The target is the N-acetyltransferase domain-containing protein from Bowmanella, possibly represented here by a single domain. The binder is a 78-residue minibinder.

Target sequence: MKHIRLAPAGNEEKGYFWRLYQQAMRGHIETQWGWDDSWQRQDFAKRWQNNDNLLLVSGRLNLGYAQVSRDSERGLYVTMLIIAPQWRNKGIGRKVLLSLLQAYQARQLELRVFRCNQQALQFYVSAGFRISAEDPEFYSLQGRAEELQAAQPAARRA

Starting binder sequence: MRSADERAEELIRRAEENPERLAALARSDDAYDREGYARLVELVERLRAASPEERERILRRHGYFLMKFLRDNSEASR

Predicted structure:
Amino acid sequence: MKHIRLAPAGNEEKGYFWRLYQQAMRGHIETQWGWDDSWQRQDFAKRWQNNDNLLLVSGRLNLGYAQVSRDSERGLYVTMLIIAPQWRNKGIGRKVLLSLLQAYQARQLELRVFRCNQQALQFYVSAGFRISAEDPEFYSLQGRAEELQAAQPAARRA
Amino acid sequence: MRSADERAEELIRRAEENPERLAALARSDDAYDREGYARLVELVERLRAASPEERERILRRHGYFLMKFLRDNSEASR
């Protein structure tokens, strides 16, 4: 994977975001809380309106998407980061996180992970995030730019 | 895994922490906020009165909405 571009998405890509969101998240949500399709569509529409919506692109390939918003002058909140299934476990997620830091000139990334989603938690911790808070539903994670830039790929530690 | 009663009591507690902040959503310019608040009020009232079995049914259908709407609106936005 040579490099990853963060391309602003328009309404024509919204269906792609919705499909990947369901593939990645529906199982977790349905098991823990239940899936209400009507409300999930409303919530998805709200996230679409309130975030920068970014396609993750390498050459002509769509690798997934990210949704981000500013939560401070130097902090960026990652509302959603989804790598398409065929591109997972190839170091793409870490490259996207670093690209976000650069594109937004951010000093810190913040996000939440469902407590039931241990695979995602392990990914973010190996990428240099630290758990900053937790509650019954989520881990809250913070990654300072220096720590994200210095972290080793998870595969090397396995 | 928390029981339905434990989950319901936590959600009720979160709804009661800053009722004025939540009630302001009824006057929001955003229909999402207004409709969400109305739904929140209805569901919390049902949870307060519900048996454990009914709480389980409510949470199985509406648990994600309750959890997320309260988190998004009872604290400063993130």

The target site combines the nonpolar residues I29, W33, W39, F114 and F138 with the acidic D36, D43, D135 and E137 and the basic K46, R47 and R112. The starting binder meets it mainly through helix 3, with further contacts from helices 1 and 2 and the loops. All structures and binding effects are computed and would have to be confirmed by experiment. Each mutant is made from the running best and compared with it.

## Mutant 1: Y64T and R78K

With Y64T and R78K, the binder is far less likely to bind, by the model, and the starting design is kept. Binder Y64 lies against target I29, W33, Q40 and F114, whereas loop residue R78 only grazes target D71 and Y77. The mutant cannot be placed reliably. Loss of the large ring is the likelier cause, although the replacements are not separated.

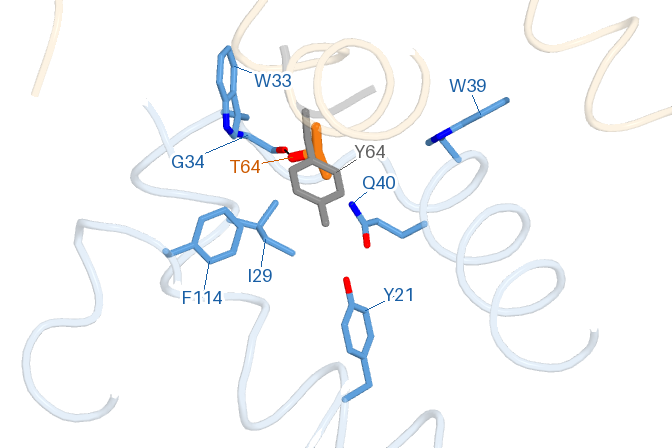
Y64T near target I29, W33, Q40 and F114, with the old side chain in gray, the new one in orange and target residues in blue. In every panel, a dashed line is a polar contact in that particular model; the text goes by what most predictions agree on, which may be fewer bonds.

## Mutant 2: E10R and K68R

Together, E10R and K68R are predicted to boost binding, and this mutant becomes the running best. In binder helix 1, E10 has no lasting target contact, but R10 touches target P136 and forms a salt bridge with E137. In helix 3, R68 keeps the lysine's salt bridge to target D43 and rests against W39, though it approaches the like-charged R47. Either arginine, or both, could account for the gain.

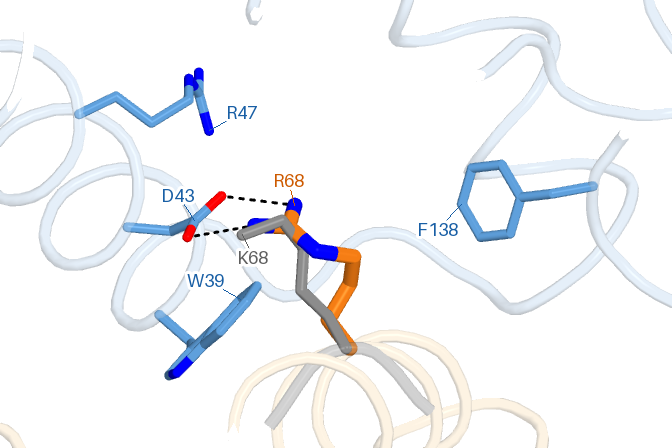
K68R with target W39, D43, R47 and F138.

## Mutant 3: M67L

M67L lowers predicted affinity and is not kept. Both side chains, on binder helix 3, contact target W33, E137 and F138. Elsewhere, binder R14 and D33 gain salt bridges to target D135 and K46, while binder R78 leaves target Y77. These contacts do not explain the decline; leucine may fit the surface less well than flexible methionine.

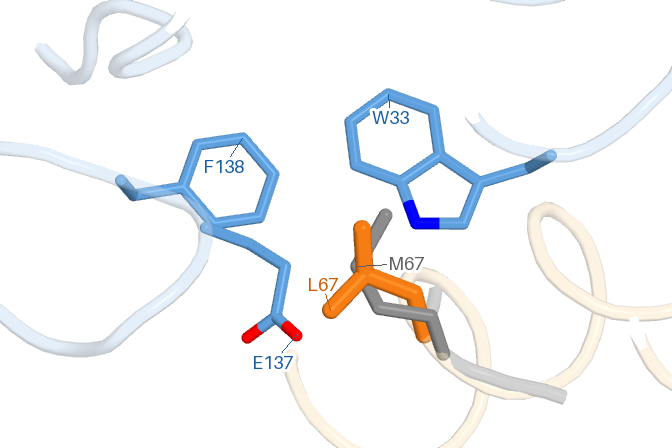
M67L with target W33, E137 and F138.

## Mutant 4: G63I

The predicted effect of G63I is strongly negative, so glycine stays. Binder G63, in helix 3, makes only glancing contact with target W33, and the mutant has no dependable binding position. A bulky, branched side chain probably lacks room where the helix passes the tryptophan.

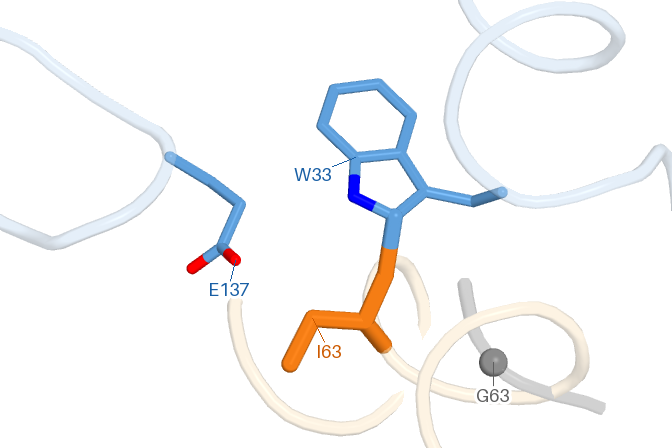
G63I with target W33 and E137.

## Mutant 5: F65I

F65I is predicted to destabilize the complex greatly and is discarded. Binder F65, in helix 3, sits against target W39, while the isoleucine mutant yields no trustworthy arrangement. The smaller aliphatic side chain presumably cannot reproduce the broad contact between aromatic rings.

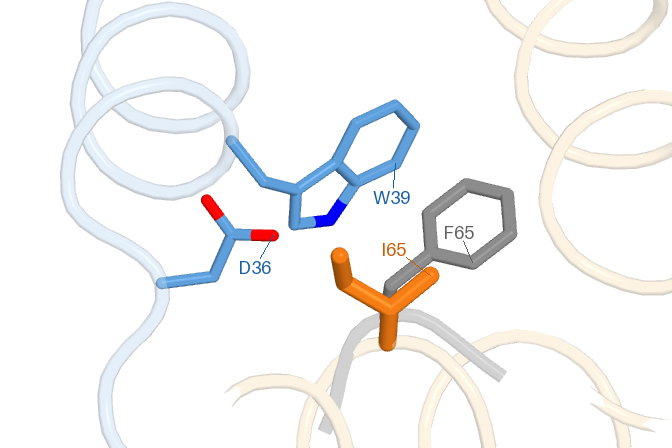
F65I with target D36 and W39.

## Mutant 6: R14Y and H62W

Predicted affinity falls sharply with R14Y and H62W, and neither is retained. Binder R14, in helix 1, pairs with target E137, and H62, in helix 3, brushes target D36. How the mutant would dock is uncertain. The lost positive charge, the added bulk beside D36, or both could be responsible.

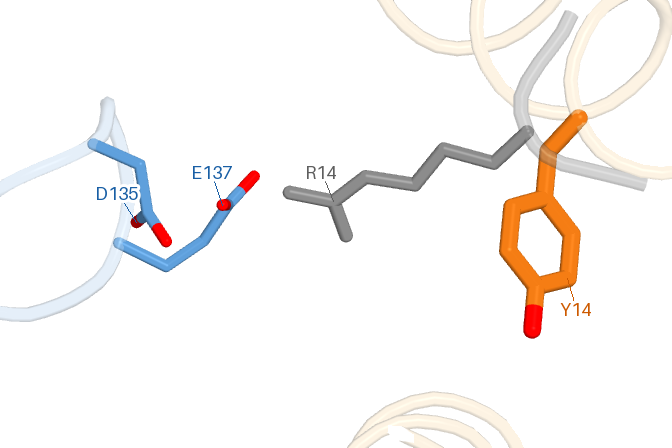
R14Y with target D135 and E137, the mutant laid onto the earlier design's pose.

## Mutant 7: R60K

R60K leaves predicted affinity essentially unchanged, and the running best stands. Arginine and lysine alike make only slight contact with target W33 and G34 from binder helix 3. A charge-preserving replacement at such a marginal contact plausibly has little to disturb.

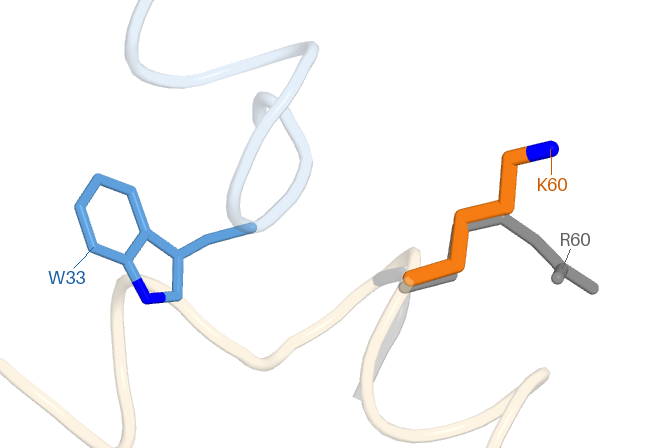
R60K beside target W33.

## Mutant 8: R39K

R39K is predicted to stabilize the complex, giving a new running best. On binder helix 2, lysine preserves the arginine's salt bridge with target D36, and binder H62 gains a hydrogen bond to the same aspartate. The slimmer lysine may let both binder residues reach D36 more easily.

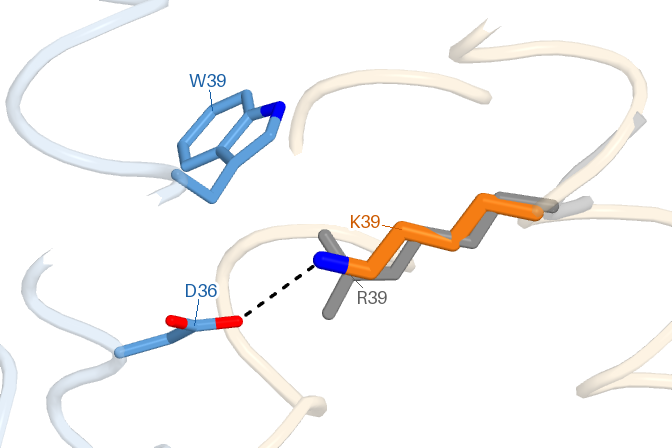
Binder replacement R39K with target D36 and W39.

## Mutant 9: Y64F

Y64F is predicted to diminish binding, and tyrosine is kept. Phenylalanine retains the contacts with target I29, W33, W39, Q40 and F114, but binder M1 and Y32 lose contact with target Q32 and Q42, respectively. The result suggests that the hydroxyl contributes beyond the ring itself, although no specific partner for it is evident.

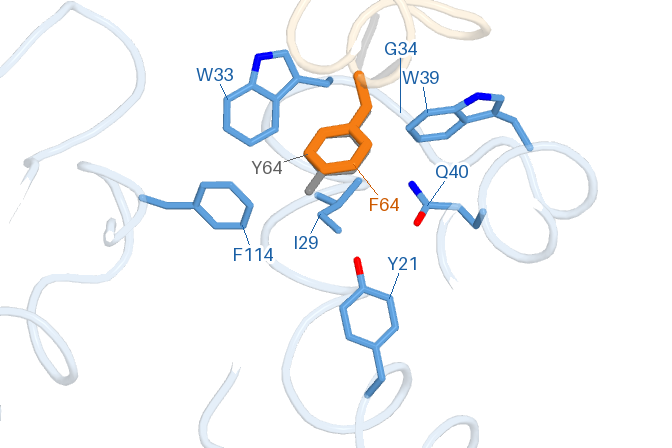
Y64F among target Y21, I29, W33, W39, Q40 and F114.

## Mutant 10: R60K

In the design that now carries K39, the predicted effect of R60K is neutral, and it is not adopted. Either side chain skims target W33, G34 and W35. Binder M1 loses its contact with target Q32 at no apparent cost.

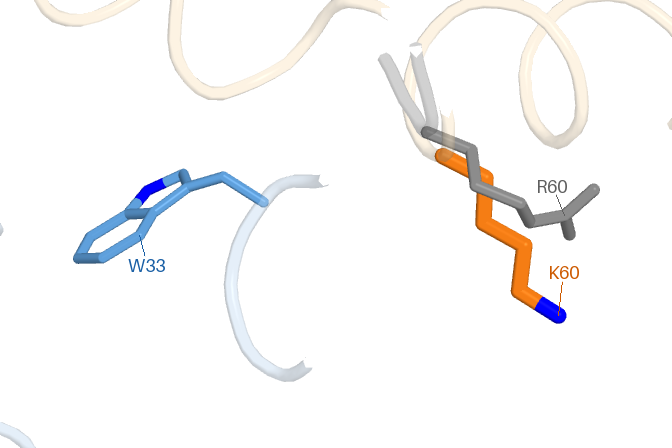
R60K next to target W33.

## Mutant 11: M67A and R78Q

The combination of M67A and R78Q is much less likely to bind, by the model, and is dropped. Binder M67 covers target W33, E137 and F138, while R78 hardly reaches target D71. No reliable complex emerges. Shortening M67 to alanine probably leaves a gap in the interface, but a contribution from R78Q cannot be excluded.

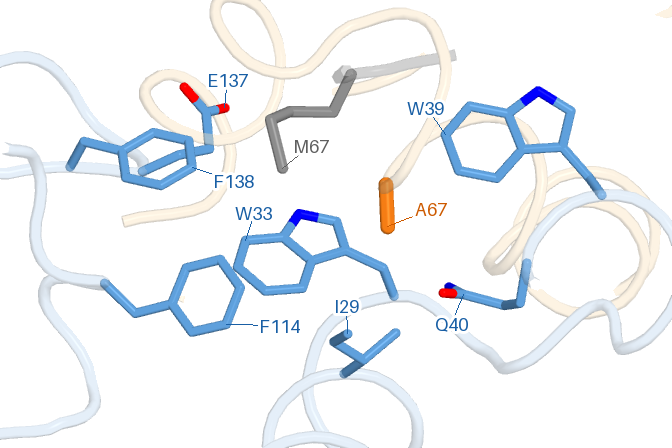
M67A near target W33, F114, E137 and F138, the mutant laid onto the earlier design's pose.

## Mutant 12: M67K

M67K causes a large fall in predicted affinity, so methionine remains. Its contacts with target W33, E137 and F138 give way to an uncertain binding mode. Lysine is similarly long and might seem suited to E137, but burying a charge against the aromatic residues is probably too costly.

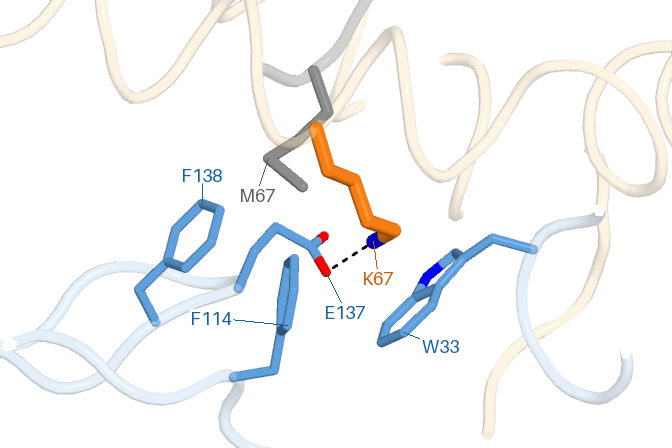
M67K with target W33, F114, E137 and F138.

## Mutant 13: P19A

Predicted affinity rises with P19A, which is carried forward into the running best. Neither residue at this position in binder helix 1 has a persistent target contact. Binder R61 and Y64 nevertheless gain backbone-to-backbone hydrogen bonds with target D36 and G34, respectively, while binder M1 leaves target Q32. The effect appears indirect: removing proline's backbone constraint may let the helices settle differently against the target.

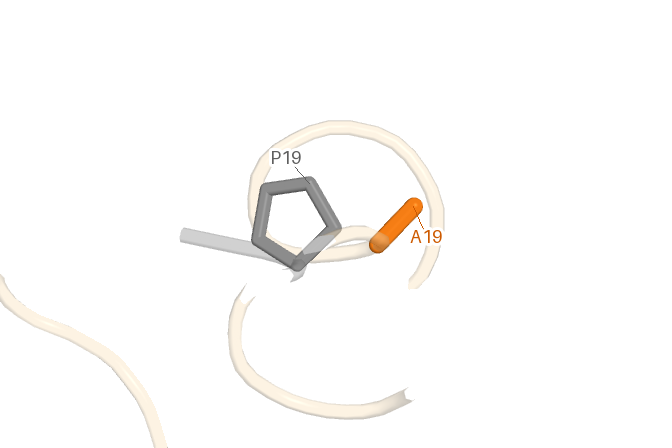
P19A, with no target residue close enough to be drawn.

## Mutant 14: R60K

With A19 in place, R60K is about as likely to bind as the running best, by the model, and arginine stays. Contact with target W33, G34 and W35 is faint before and after, consistent with a peripheral position that accepts either basic residue.

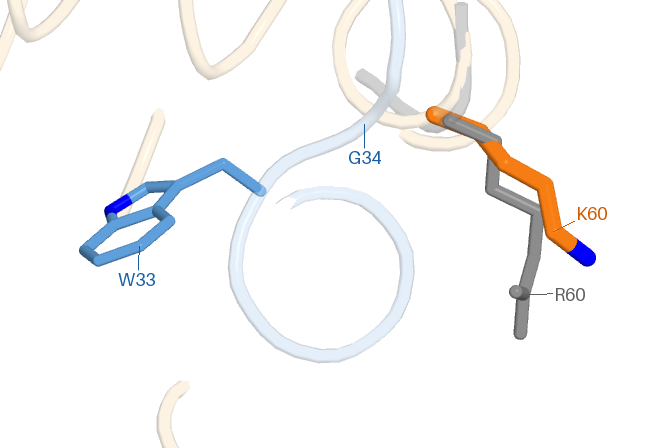
R60K with target W33 and G34.

## Mutant 15: R7H

R7H has no clear predicted effect and is not taken up. Binder R7, in helix 1, lightly touches target Q32 and W33, whereas histidine makes no sustained contact. Binder R71 also ceases to rest against target R112. These interactions seem to contribute little.

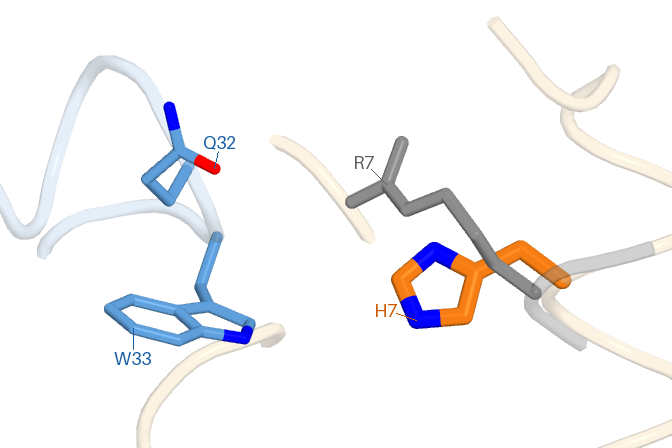
R7H with target Q32 and W33.

## Mutant 16: H62Y and M67L

For H62Y with M67L, the predicted effect is negative, and the running best is unchanged. Binder Y62 leans on target D36 without the histidine's hydrogen bond, and L67 keeps target W33 and E137 but loses F138. Binder R14 switches from target E137 to D135, and binder D72 nears the like-charged target D43. The backbone hydrogen bonds of binder R61 and Y64 disappear as one forms between binder G63 and target W33. Because M67L alone was unfavorable in an earlier design, the decline cannot be assigned to H62Y.

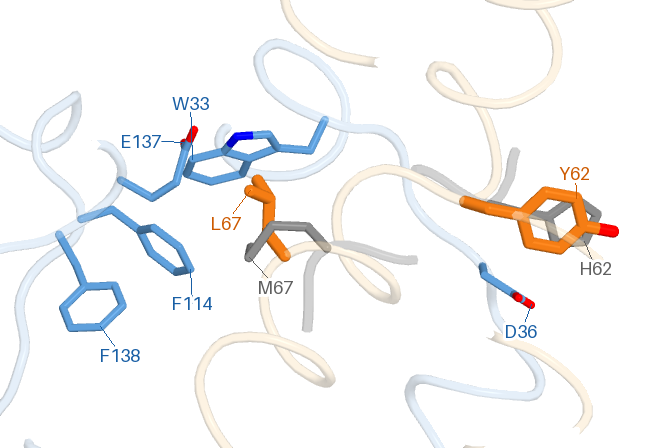
H62Y and M67L with target W33, D36, F114, E137 and F138.

## Mutant 17: M67I

Predicted binding holds roughly level with M67I, and methionine is retained. Isoleucine contacts target W33 and E137 but not F138, and a backbone hydrogen bond from binder G63 to target W33 replaces that from binder Y64 to target G34. The F138 contact thus appears dispensable here. The position seems to need nonpolar bulk of a suitable shape, though the contacts do not explain why isoleucine fares better than leucine.

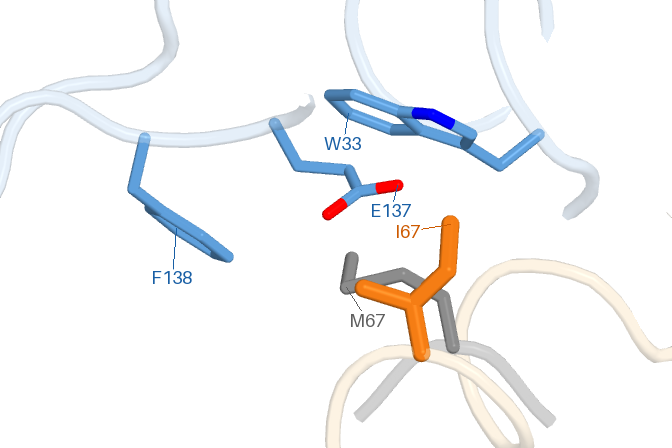
M67I with target W33, E137 and F138.

## Mutant 18: R68E

R68E is predicted to diminish binding severely and is rejected. Binder R68 rests on target W39 and pairs with D43, despite the nearby R47 and R112. Glutamate gains a salt bridge to R112 but loses W39 and puts negative charge beside D43. Binder Y32 and F69 come into contact with target W39, while binder Y64 loses both that contact and its backbone bond to G34. Pairing with D43 appears to matter more than avoiding the target's arginines.

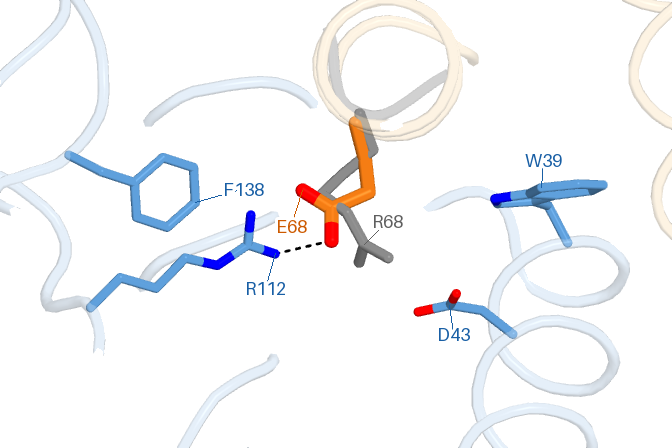
R68E with target W39, D43, R112 and F138.

## What the target favors

The best design overall is mutant 13, which carries E10R, P19A, R39K and K68R. It is far more likely to bind than the starting design, by the model, and its interface is predicted with confidence.

Final binder sequence: MRSADERAERLIRRAEENAERLAALARSDDAYDREGYAKLVELVERLRAASPEERERILRRHGYFLMRFLRDNSEASR

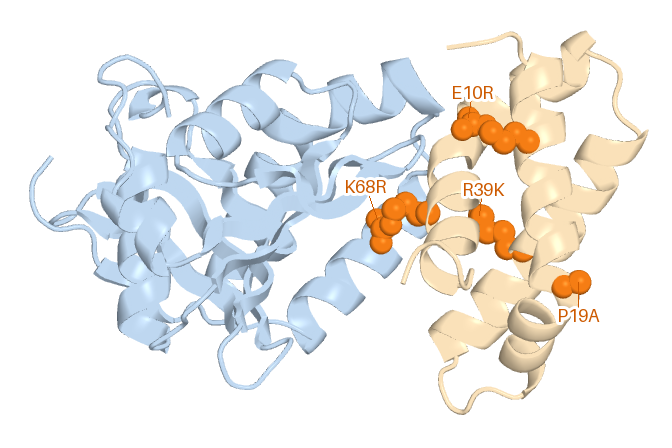
The final complex, with the target in pale blue, the binder in pale orange and side chains that differ from the start as orange spheres.

The predictions favor a close-fitting, largely nonpolar face on binder helix 3. They prefer tyrosine at 64 against target I29, W33, W39, Q40 and F114, phenylalanine at 65 against W39, and methionine or isoleucine at 67 against W33 and E137. Glycine at 63 appears to allow the helix a close approach.

Around this core, the modelled interface matches the target's charges. Binder R68 pairs with target D43, K39 and H62 engage D36, R14 pairs with E137, and R71 with D135. Binder D30 and D72 meet target K46 and R112, and binder Y32 hydrogen-bonds to D43, although these positions and R71 are not varied. R10 arrives only together with R68 and is not among the final contacts, so its own value is uncertain. Away from the interface, alanine is favored over proline at 19, while positions 7 and 60 tolerate the replacements tried.

The predictions argue against bulk at 63, loss of the ring at 65, leucine or a charged lysine at 67, removal of the hydroxyl at 64, and negative charge at 68. Small side chains at 64 and 67 also look unfavorable, though that evidence comes only from double mutants.